Scientist: The target is a Streptomyces acyl carrier protein: MERQELVLIIEKALSEVLERPVSGLTEETALFDELQLTSLAVLGMLMSVEEATGISVDPEGLDIDDLRTLGSFADYVEAAIREEEIHKEEGTS

The starting nanobody, numbered sequentially along its chain, is: QVQLQESGGGLVQAGDSLRLSCAASGRTDRIGSMGWFRQAPGKEREFVAGIRWSDGNTHYADFVKGRFTISRDNVKNTVYLQMNSLKPEDTAVYYCAASTYPSPNLRESRVRYWGQGTQVTVSS

Folding the sequences together gives this model.
């Protein structure tokens, strides 16, 4: 998955949970401070991203640093995709 | 697959310094962060220091701030732990760890690859 495609998926998820359009964000956009994303809304964002990407994300496994900015969350999602790829390569029987 | 190979452990006296190295090989394009854990006899393994691979951002456990420094060499795919002012309490097996996640505050549950460990012994 291309980085730009992932960023668009995350922007869409943010629009859904914030119940307002968001667009033109940068990777430095602060999710809590600039977009005022709430802790409760994080779960909704994760669900939307899971639906769009097909990955499984454990909300208890998220670090606050993963949610600092749009870029850090995109990094987290990319890592989660790689974890599923590695699991498929190692765990197939 | 990623293979991690530690080196640099040994026996030293209190107040001495050691430099640990960990070379990563294989599918290193999957590494988001690397770091060090340690395990003293009879204790649980604990985080020591970590570094985000992309930009070198670092995180340290409270007990090591000011004495240990983590660094990396992008060309050699190698991470270093410079340990200064060593104390007998630092005696442990030190493990290199790699995660696909970028956070330099590595969680043990997120560590995908472990080294075999290198013994550091600090005598008084």
């Amino acid at each position: 998955m291309e980085r730009q495609e992932l960023v668009l998926i995350i922007e869409k998820a943010l629009s859904e949970v914030l119940e307002r359009p968001v667009s033109g964000l940068t990777e430095e956009t602060a999710l809590f401070d600039e977009l005022q994303l709430t802790s409760l809304a994080v779960l909704g964002m994760l669900m939307s991203v899971e639906e769009a990407t097909g990955i499984s994300v454990d909300p208890e496994g998220l670090d606050i640093d993963d949610l600092r900015t749009l870029g850090s969350f995109a990094d987290y999602v990319e890592a989660a995709i790689r974890e599923e790829e590695i699991h498929k390569e190692e765990g197939t029987s | 697959q990623v293979q991690l190979q530690e080196s640099g452990g040994g026996l030293v006296q209190a107040g001495d310094s050691l430099r640990l190295s960990c070379a990563a090989s294989g599918r290193t394009d999957r590494i988001g962060s690397m770091g060090w854990f340690r395990q003293a006899p009879g204790k649980e393994r604990e985080f020591v220091a970590g570094i985000r691979w992309s930009d070198g951002n670092t995180h340290y456990a409270d007990f090591v701030k000011g004495r240990f420094t983590i660094s990396r060499d992008n060309v050699k795919n190698t991470v270093y732990l410079q340990m200064n002012s060593l104390k007998p309490e630092d005696t442990a097996v030190y493990y290199c760890a790699a995660s696909t996640y970028p956070s330099p505050n590595l969680r043990e549950s997120r560590v995908r690859y472990w080294g075999q460990g290198t013994q550091v012994t600090v005598s008084s």

Colleague: All the structures and outcomes here are computed predictions, and none is a measurement.

Scientist: What does D29G+Y101W+R110Y do to the binder?

Colleague: Predicted affinity falls. In the starting design, CDR3's Tyr101 rests against the target's helical Tyr76, Ala79, Ala80 and Glu83, while binder Arg110 pairs with target Asp66 and hydrogen-bonds to the Gly61 backbone. CDR1's Asp29 has no steady partner. The variant cannot be placed reliably, so crowding by tryptophan and the lost positive charge are only possible causes.

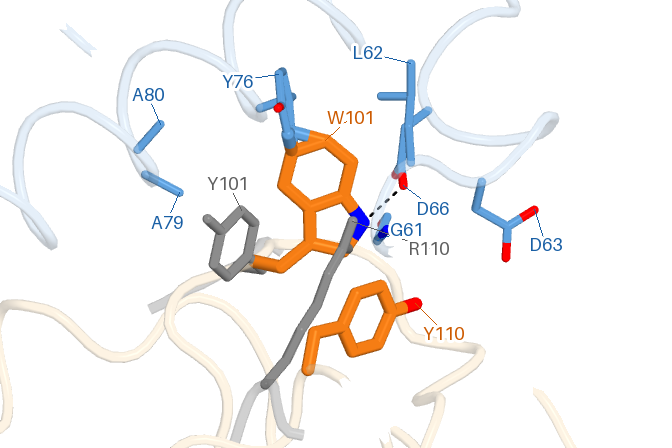
Y101W+R110Y is shown near target Gly61, Asp66, Tyr76 and Ala79, with old side chains gray, new ones orange and target residues blue. Here and below, any dashes link polar atoms that lie close in one sampled model; only those that persist from model to model count as bonds in the text.

Scientist: With the starting design still as the template, what about T100G+R112A?

Colleague: It is predicted to bind more weakly. In CDR3, Thr100 hydrogen-bonds to target Glu83, and Arg112 forms salt bridges with target Glu83 and Glu90 while touching Ile86. The new arrangement is uncertain, but glycine and alanine lack the groups that make those polar contacts.

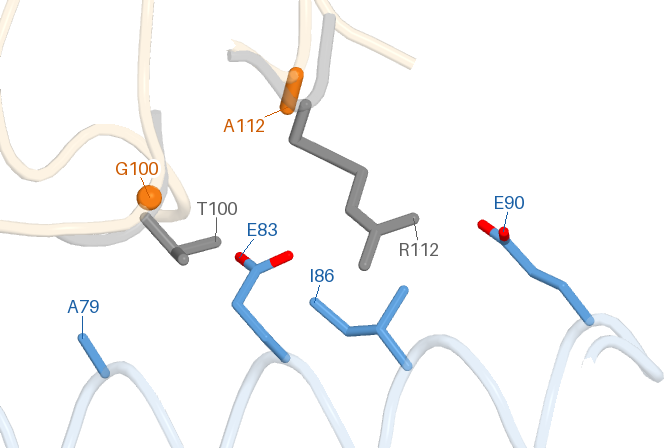
T100G+R112A appears beside target Ala79, Glu83, Ile86 and Glu90.

Scientist: And R30N+R107K+R112H?

Colleague: This lowers predicted affinity. Each of these binder arginines has an acidic partner on the target: Glu89 for Arg30 in CDR1, Asp63 for Arg107 in CDR3, and Glu83 and Glu90 for Arg112. Lysine keeps its charge, but asparagine is neutral and histidine mostly so. Reduced attraction to an acidic surface is plausible, though no dependable structure shows it.

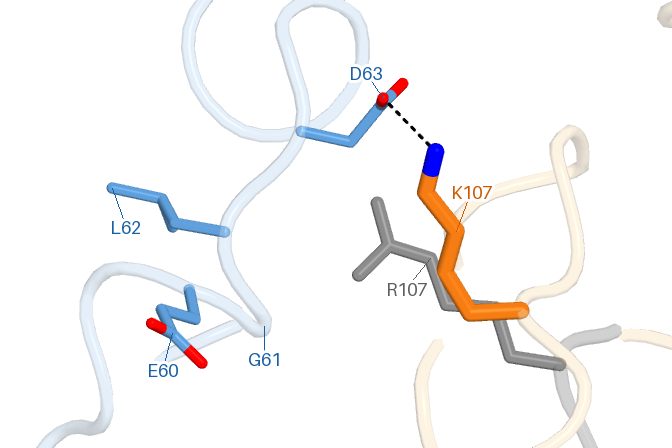
R107K is drawn with target Glu60, Gly61, Leu62 and Asp63.

Scientist: How does Y101R+Y113F fare?

Colleague: Predicted binding weakens, and the binder's position becomes unclear. CDR3's Tyr113 only grazes target Ile86, so suspicion falls more on binder position 101. Arginine there may be a poor substitute for a ring lying on the largely nonpolar patch of target Tyr76, Ala79 and Ala80.

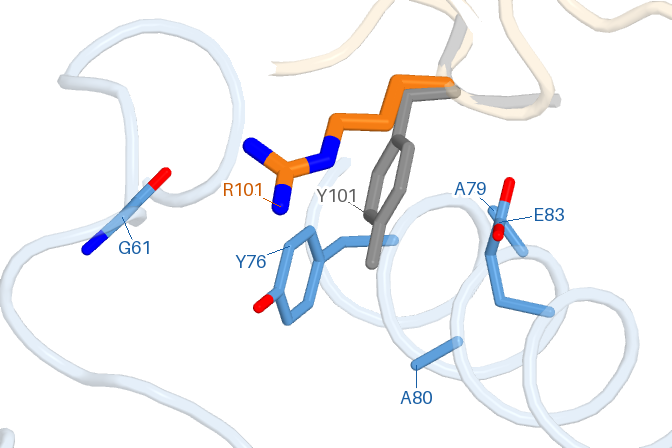
Y101R is overlaid on the template's pose near target Tyr76, Ala79, Ala80 and Glu83.

Scientist: What happens with D55G+N105T+V111I?

Colleague: Predicted affinity is about unchanged, so the template stays. Binder positions 55 in CDR2 and 111 in CDR3 have no steady contact before or after, and either residue at 105 just brushes target Asp63. Binder Arg52 gains a salt bridge to target Asp75, without evident benefit.

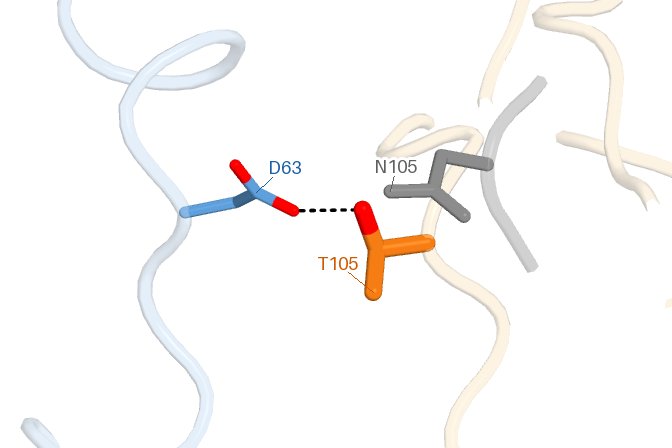
N105T is shown next to target Asp63.

Scientist: What about R30W+N57R+P104S?

Colleague: Predicted affinity rises, and this design becomes the template. Binder Trp30 gives up arginine's salt bridge to target Glu89 and lays its broad ring against Arg82 and Ile86. In CDR2, previously unengaged position 57 now pairs with target Asp65 and touches Arg68, despite their like charges. Binder Ser104 lightly meets target Asp65, where proline had no steady contact.

Elsewhere, binder Arg52 gains salt bridges to target Asp66 and Asp75, as does binder Asp55 to target Arg68. Both the packing and the CDR2 pairing may help, but no single mutation can take the credit.

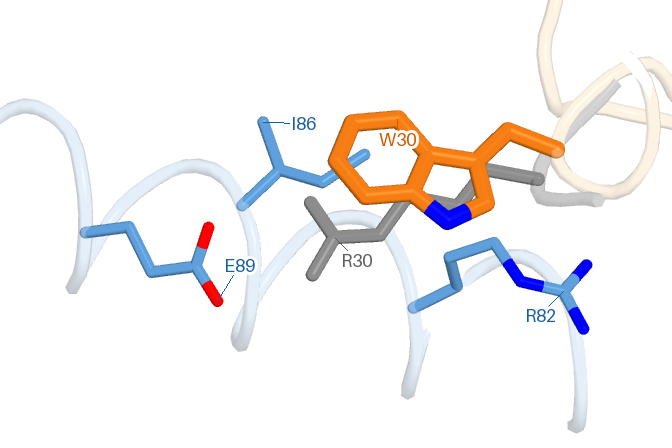
R30W appears with target Arg82, Ile86 and Glu89.

Scientist: From there, what does D29E+Y101T+R107V do?

Colleague: It is predicted to bind far more weakly, with no trustworthy placement. In the template, binder Asp29 only skims target Arg82, while binder Arg107 now touches target Gly61 and hydrogen-bonds to the Glu60 backbone. Valine's side chain cannot make that bond, and threonine probably covers much less of the target helix than Tyr101 does.

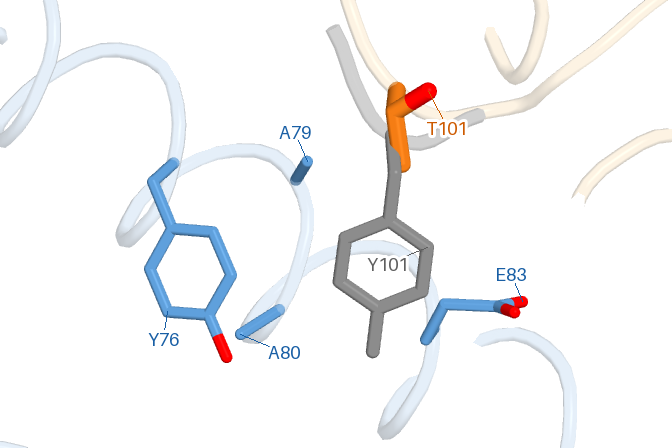
Y101T is drawn against target Tyr76, Ala79, Ala80 and Glu83.

Scientist: And T100Q+S103K+R110K?

Colleague: Predicted affinity falls sharply. The template's Thr100 hydrogen-bonds to target Glu83, its Ser103 sits against target Asp63, and its Arg110 hydrogen-bonds to target Tyr76 and the Gly61 backbone. A long lysine may not fit in place of the small serine, even beside an acid, but the variant's geometry is too uncertain to tell.

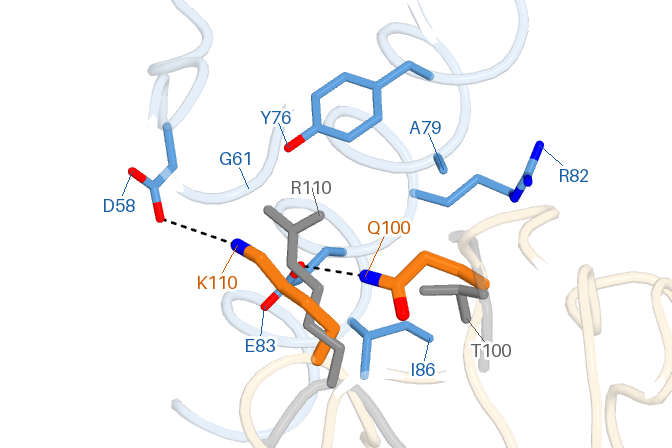
T100Q+R110K is shown among target Gly61, Tyr76, Arg82 and Glu83.

Scientist: How about T100L+R110S?

Colleague: This is predicted to bind more tightly, and both mutations carry forward. Binder Leu100 loses threonine's hydrogen bond but nestles against target Arg82 and Glu83, whose side chains have nonpolar stems. Binder Ser110 abandons arginine's contacts with target Gly61 and Tyr76 and scarcely reaches Glu83. The leucine's packing may outweigh these losses, though the contacts alone do not settle it.

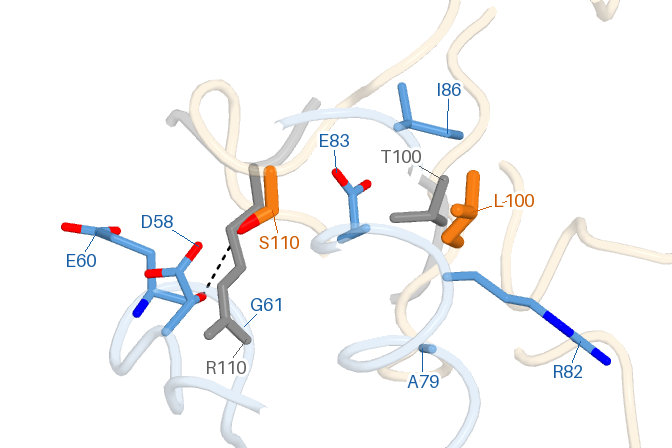
T100L+R110S appears near target Gly61, Ala79, Arg82 and Glu83.

Scientist: What comes of D55N+Y101L+S110R?

Colleague: Predicted affinity rises greatly, making this the template, and the binder shifts on the target. Its Asn55 hydrogen-bonds to target Asp65, replacing aspartate's salt bridge to Arg68. Its Leu101 keeps the patch of target Tyr76, Ala79 and Ala80 but leaves Glu83. The restored Arg110 finds different target partners, pairing with Glu83 and hydrogen-bonding to the Ser56 backbone.

Binder Arg52 also gains a salt bridge to target Asp63, and binder Arg57 reaches target Ile64 while escaping the like charge of Arg68. Binder Ser103 trades packing on target Asp63 for a bond to the Gly61 backbone, and binder Pro102 leaves target Asp75. The gain may belong to this whole rearrangement.

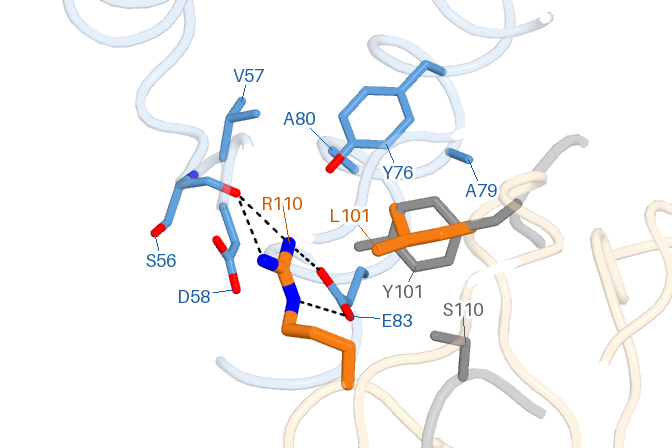
Y101L+S110R is shown with target Ser56, Tyr76, Ala79, Ala80 and Glu83.

Scientist: What does W30V+R52I+P102V do?

Colleague: Predicted binding is much weaker. The template's Arg52 pairs with target Asp63 and Asp66, which isoleucine cannot do. Its Trp30 covers target Arg82 and Ile86, and its Pro102 touches target Tyr76. Valines might shrink the CDR1 contact and loosen CDR3, although no reliable complex emerges to confirm that.

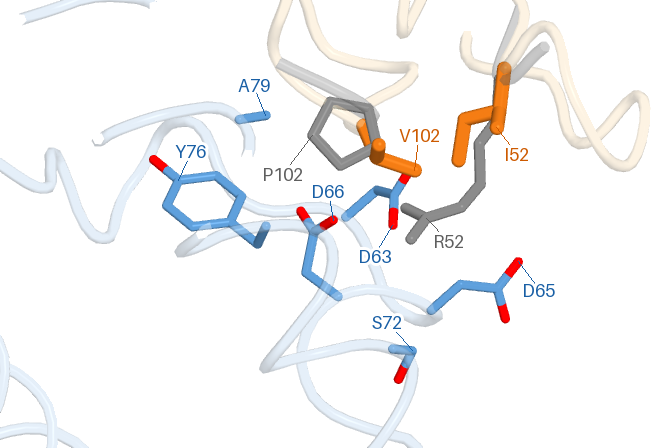
R52I+P102V is overlaid on the template's pose near target Asp63, Asp65, Asp66 and Tyr76.

Scientist: And R52L+L100A+R110P?

Colleague: There is a large fall in predicted affinity, and the binding geometry is unresolved. The binder loses the arginines that pair with target Asp63, Asp66 and Glu83, while alanine offers target Arg82 less surface than leucine. Proline could also distort CDR3. Any of these might contribute.

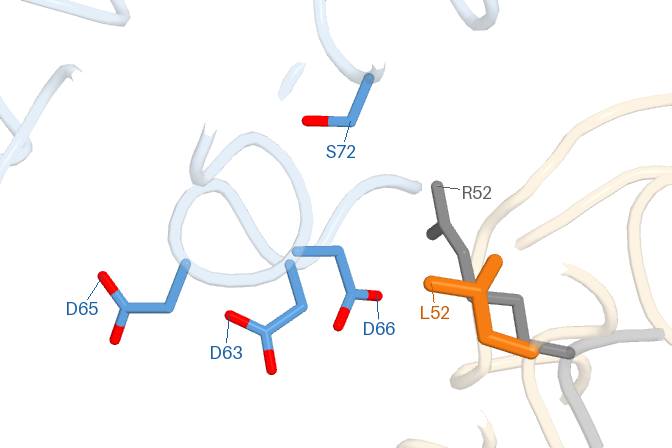
R52L is drawn beside target Asp63, Asp65, Asp66 and Ser72.

Scientist: How does L101N+P102E+R110L compare with the template?

Colleague: It is predicted to bind far more weakly. Binder Leu101 and Pro102 both present nonpolar surfaces to target Tyr76, and their replacements are polar or charged. Adding glutamate while removing the arginine paired with target Glu83 may also cause repulsion from this acidic target. Without a credible placement, that remains inference.

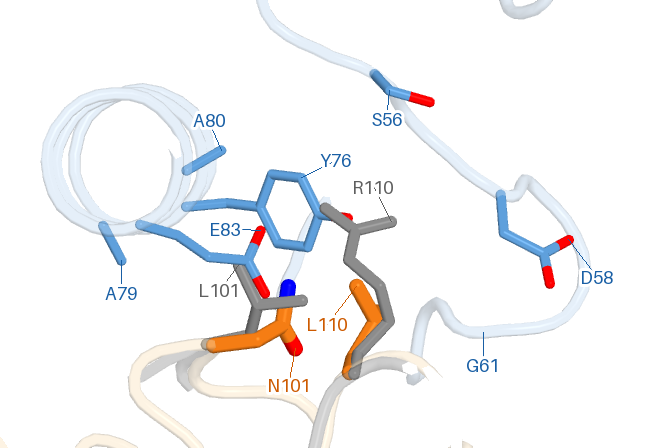
L101N+R110L is overlaid on the template's pose beside target Ser56, Tyr76, Ala79 and Glu83.

Scientist: What about R52K+S103L+N105Y?

Colleague: Predicted affinity drops steeply, leaving the structure in doubt. The template's Ser103 touches target Leu62 and hydrogen-bonds to Asp66 and the Gly61 backbone, while its Asn105 bonds to the backbone of target Glu60. Bulkier residues may disrupt this close fit between loops. Lysine at binder position 52 keeps the charge but may not span the target's aspartates as arginine does.

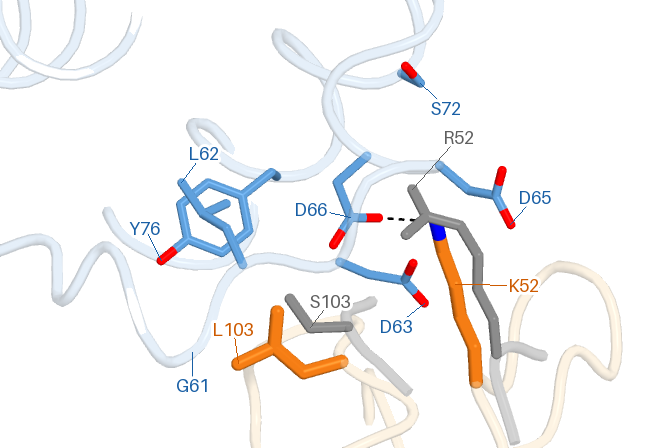
R52K+S103L appears among target Gly61, Leu62, Asp63 and Asp66.

Scientist: What happens with L101A+N105G+R110S?

Colleague: Much weaker binding is predicted, with no settled orientation. These mutations trim binder side chains at the target's Tyr76 patch, Glu60 backbone and Glu83, respectively, so lost contact is a likely cause. Ser110 featured in an earlier improvement, however, so any cost it carries here probably depends on its neighbors or the shifted pose.

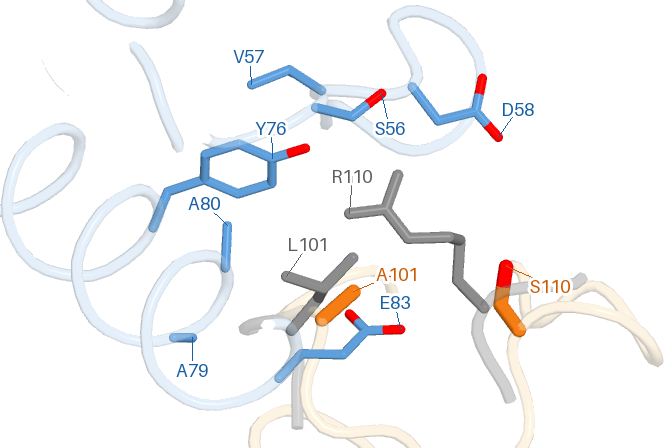
L101A+R110S is shown near target Ser56, Tyr76, Ala79, Ala80 and Glu83.

Scientist: And W30F+N55D+L101A?

Colleague: Predicted affinity falls a long way. On the binder, Phe30 offers target Arg82 and Ile86 a smaller ring, Asp55 puts a negative charge where asparagine bonds to target Asp65, and Ala101 may leave the helical patch underfilled. The modelled complex is unreliable, and these effects cannot be separated.

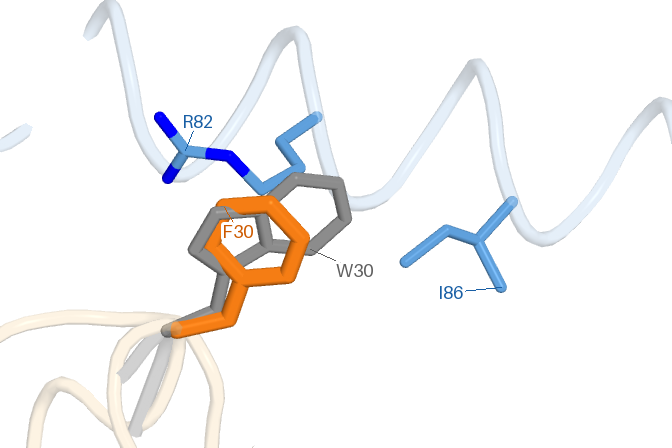
W30F is overlaid on the template's pose against target Arg82 and Ile86.

Scientist: Which design is best overall?

Colleague: The template reached through D55N+Y101L+S110R, which is predicted to bind far more tightly than the start. Its net mutations are R30W+D55N+N57R+T100L+Y101L+P104S, with position 110 back at arginine.

Its sequence is: QVQLQESGGGLVQAGDSLRLSCAASGRTDWIGSMGWFRQAPGKEREFVAGIRWSNGRTHYADFVKGRFTISRDNVKNTVYLQMNSLKPEDTAVYYCAASLLPSSNLRESRVRYWGQGTQVTVSS

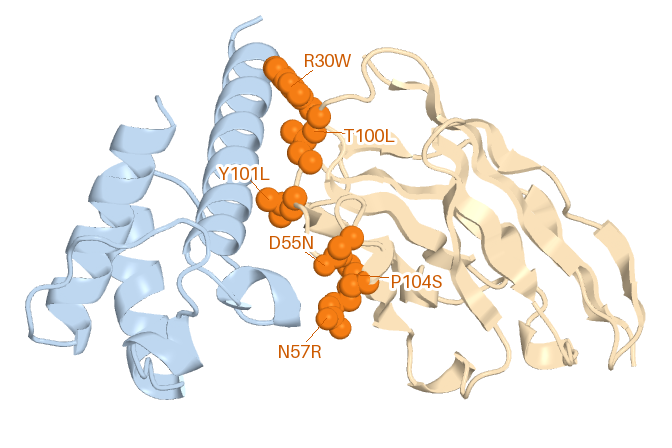
The whole final complex shows the target in pale blue and the binder in pale orange, with side chains that differ from the start as orange spheres.

Scientist: So what does this target want from a binder?

Colleague: The predictions favor nonpolar packing along the target helix from Tyr76 to Ile86. The binder supplies it with a broad aromatic ring at 30, leucines at 100 and 101, and proline at 102. Leucine and tyrosine both appear at 101 in improved designs, whereas every design with tryptophan, arginine, threonine, asparagine or alanine there fares worse.

They also favor arginines facing the target's acids: binder Arg52 at Asp63 and Asp66, Arg57 at Asp65, Arg107 at Asp58 and Glu60, Arg112 at Glu90 and, in the final pose, Arg110 at Glu83. Compact, neutral binder residues, namely Asn55, Ser103, Ser104 and Asn105, provide hydrogen bonds along the target stretch from Glu60 to Asp66.

The predictions disfavor replacing binder Arg52 or Arg112, putting bulk at 103, shrinking the residues that cover the helix, or adding negative charge near the target's acids. Because every mutation comes in a combination, these are patterns across designs, and the effect of each alone remains uncertain.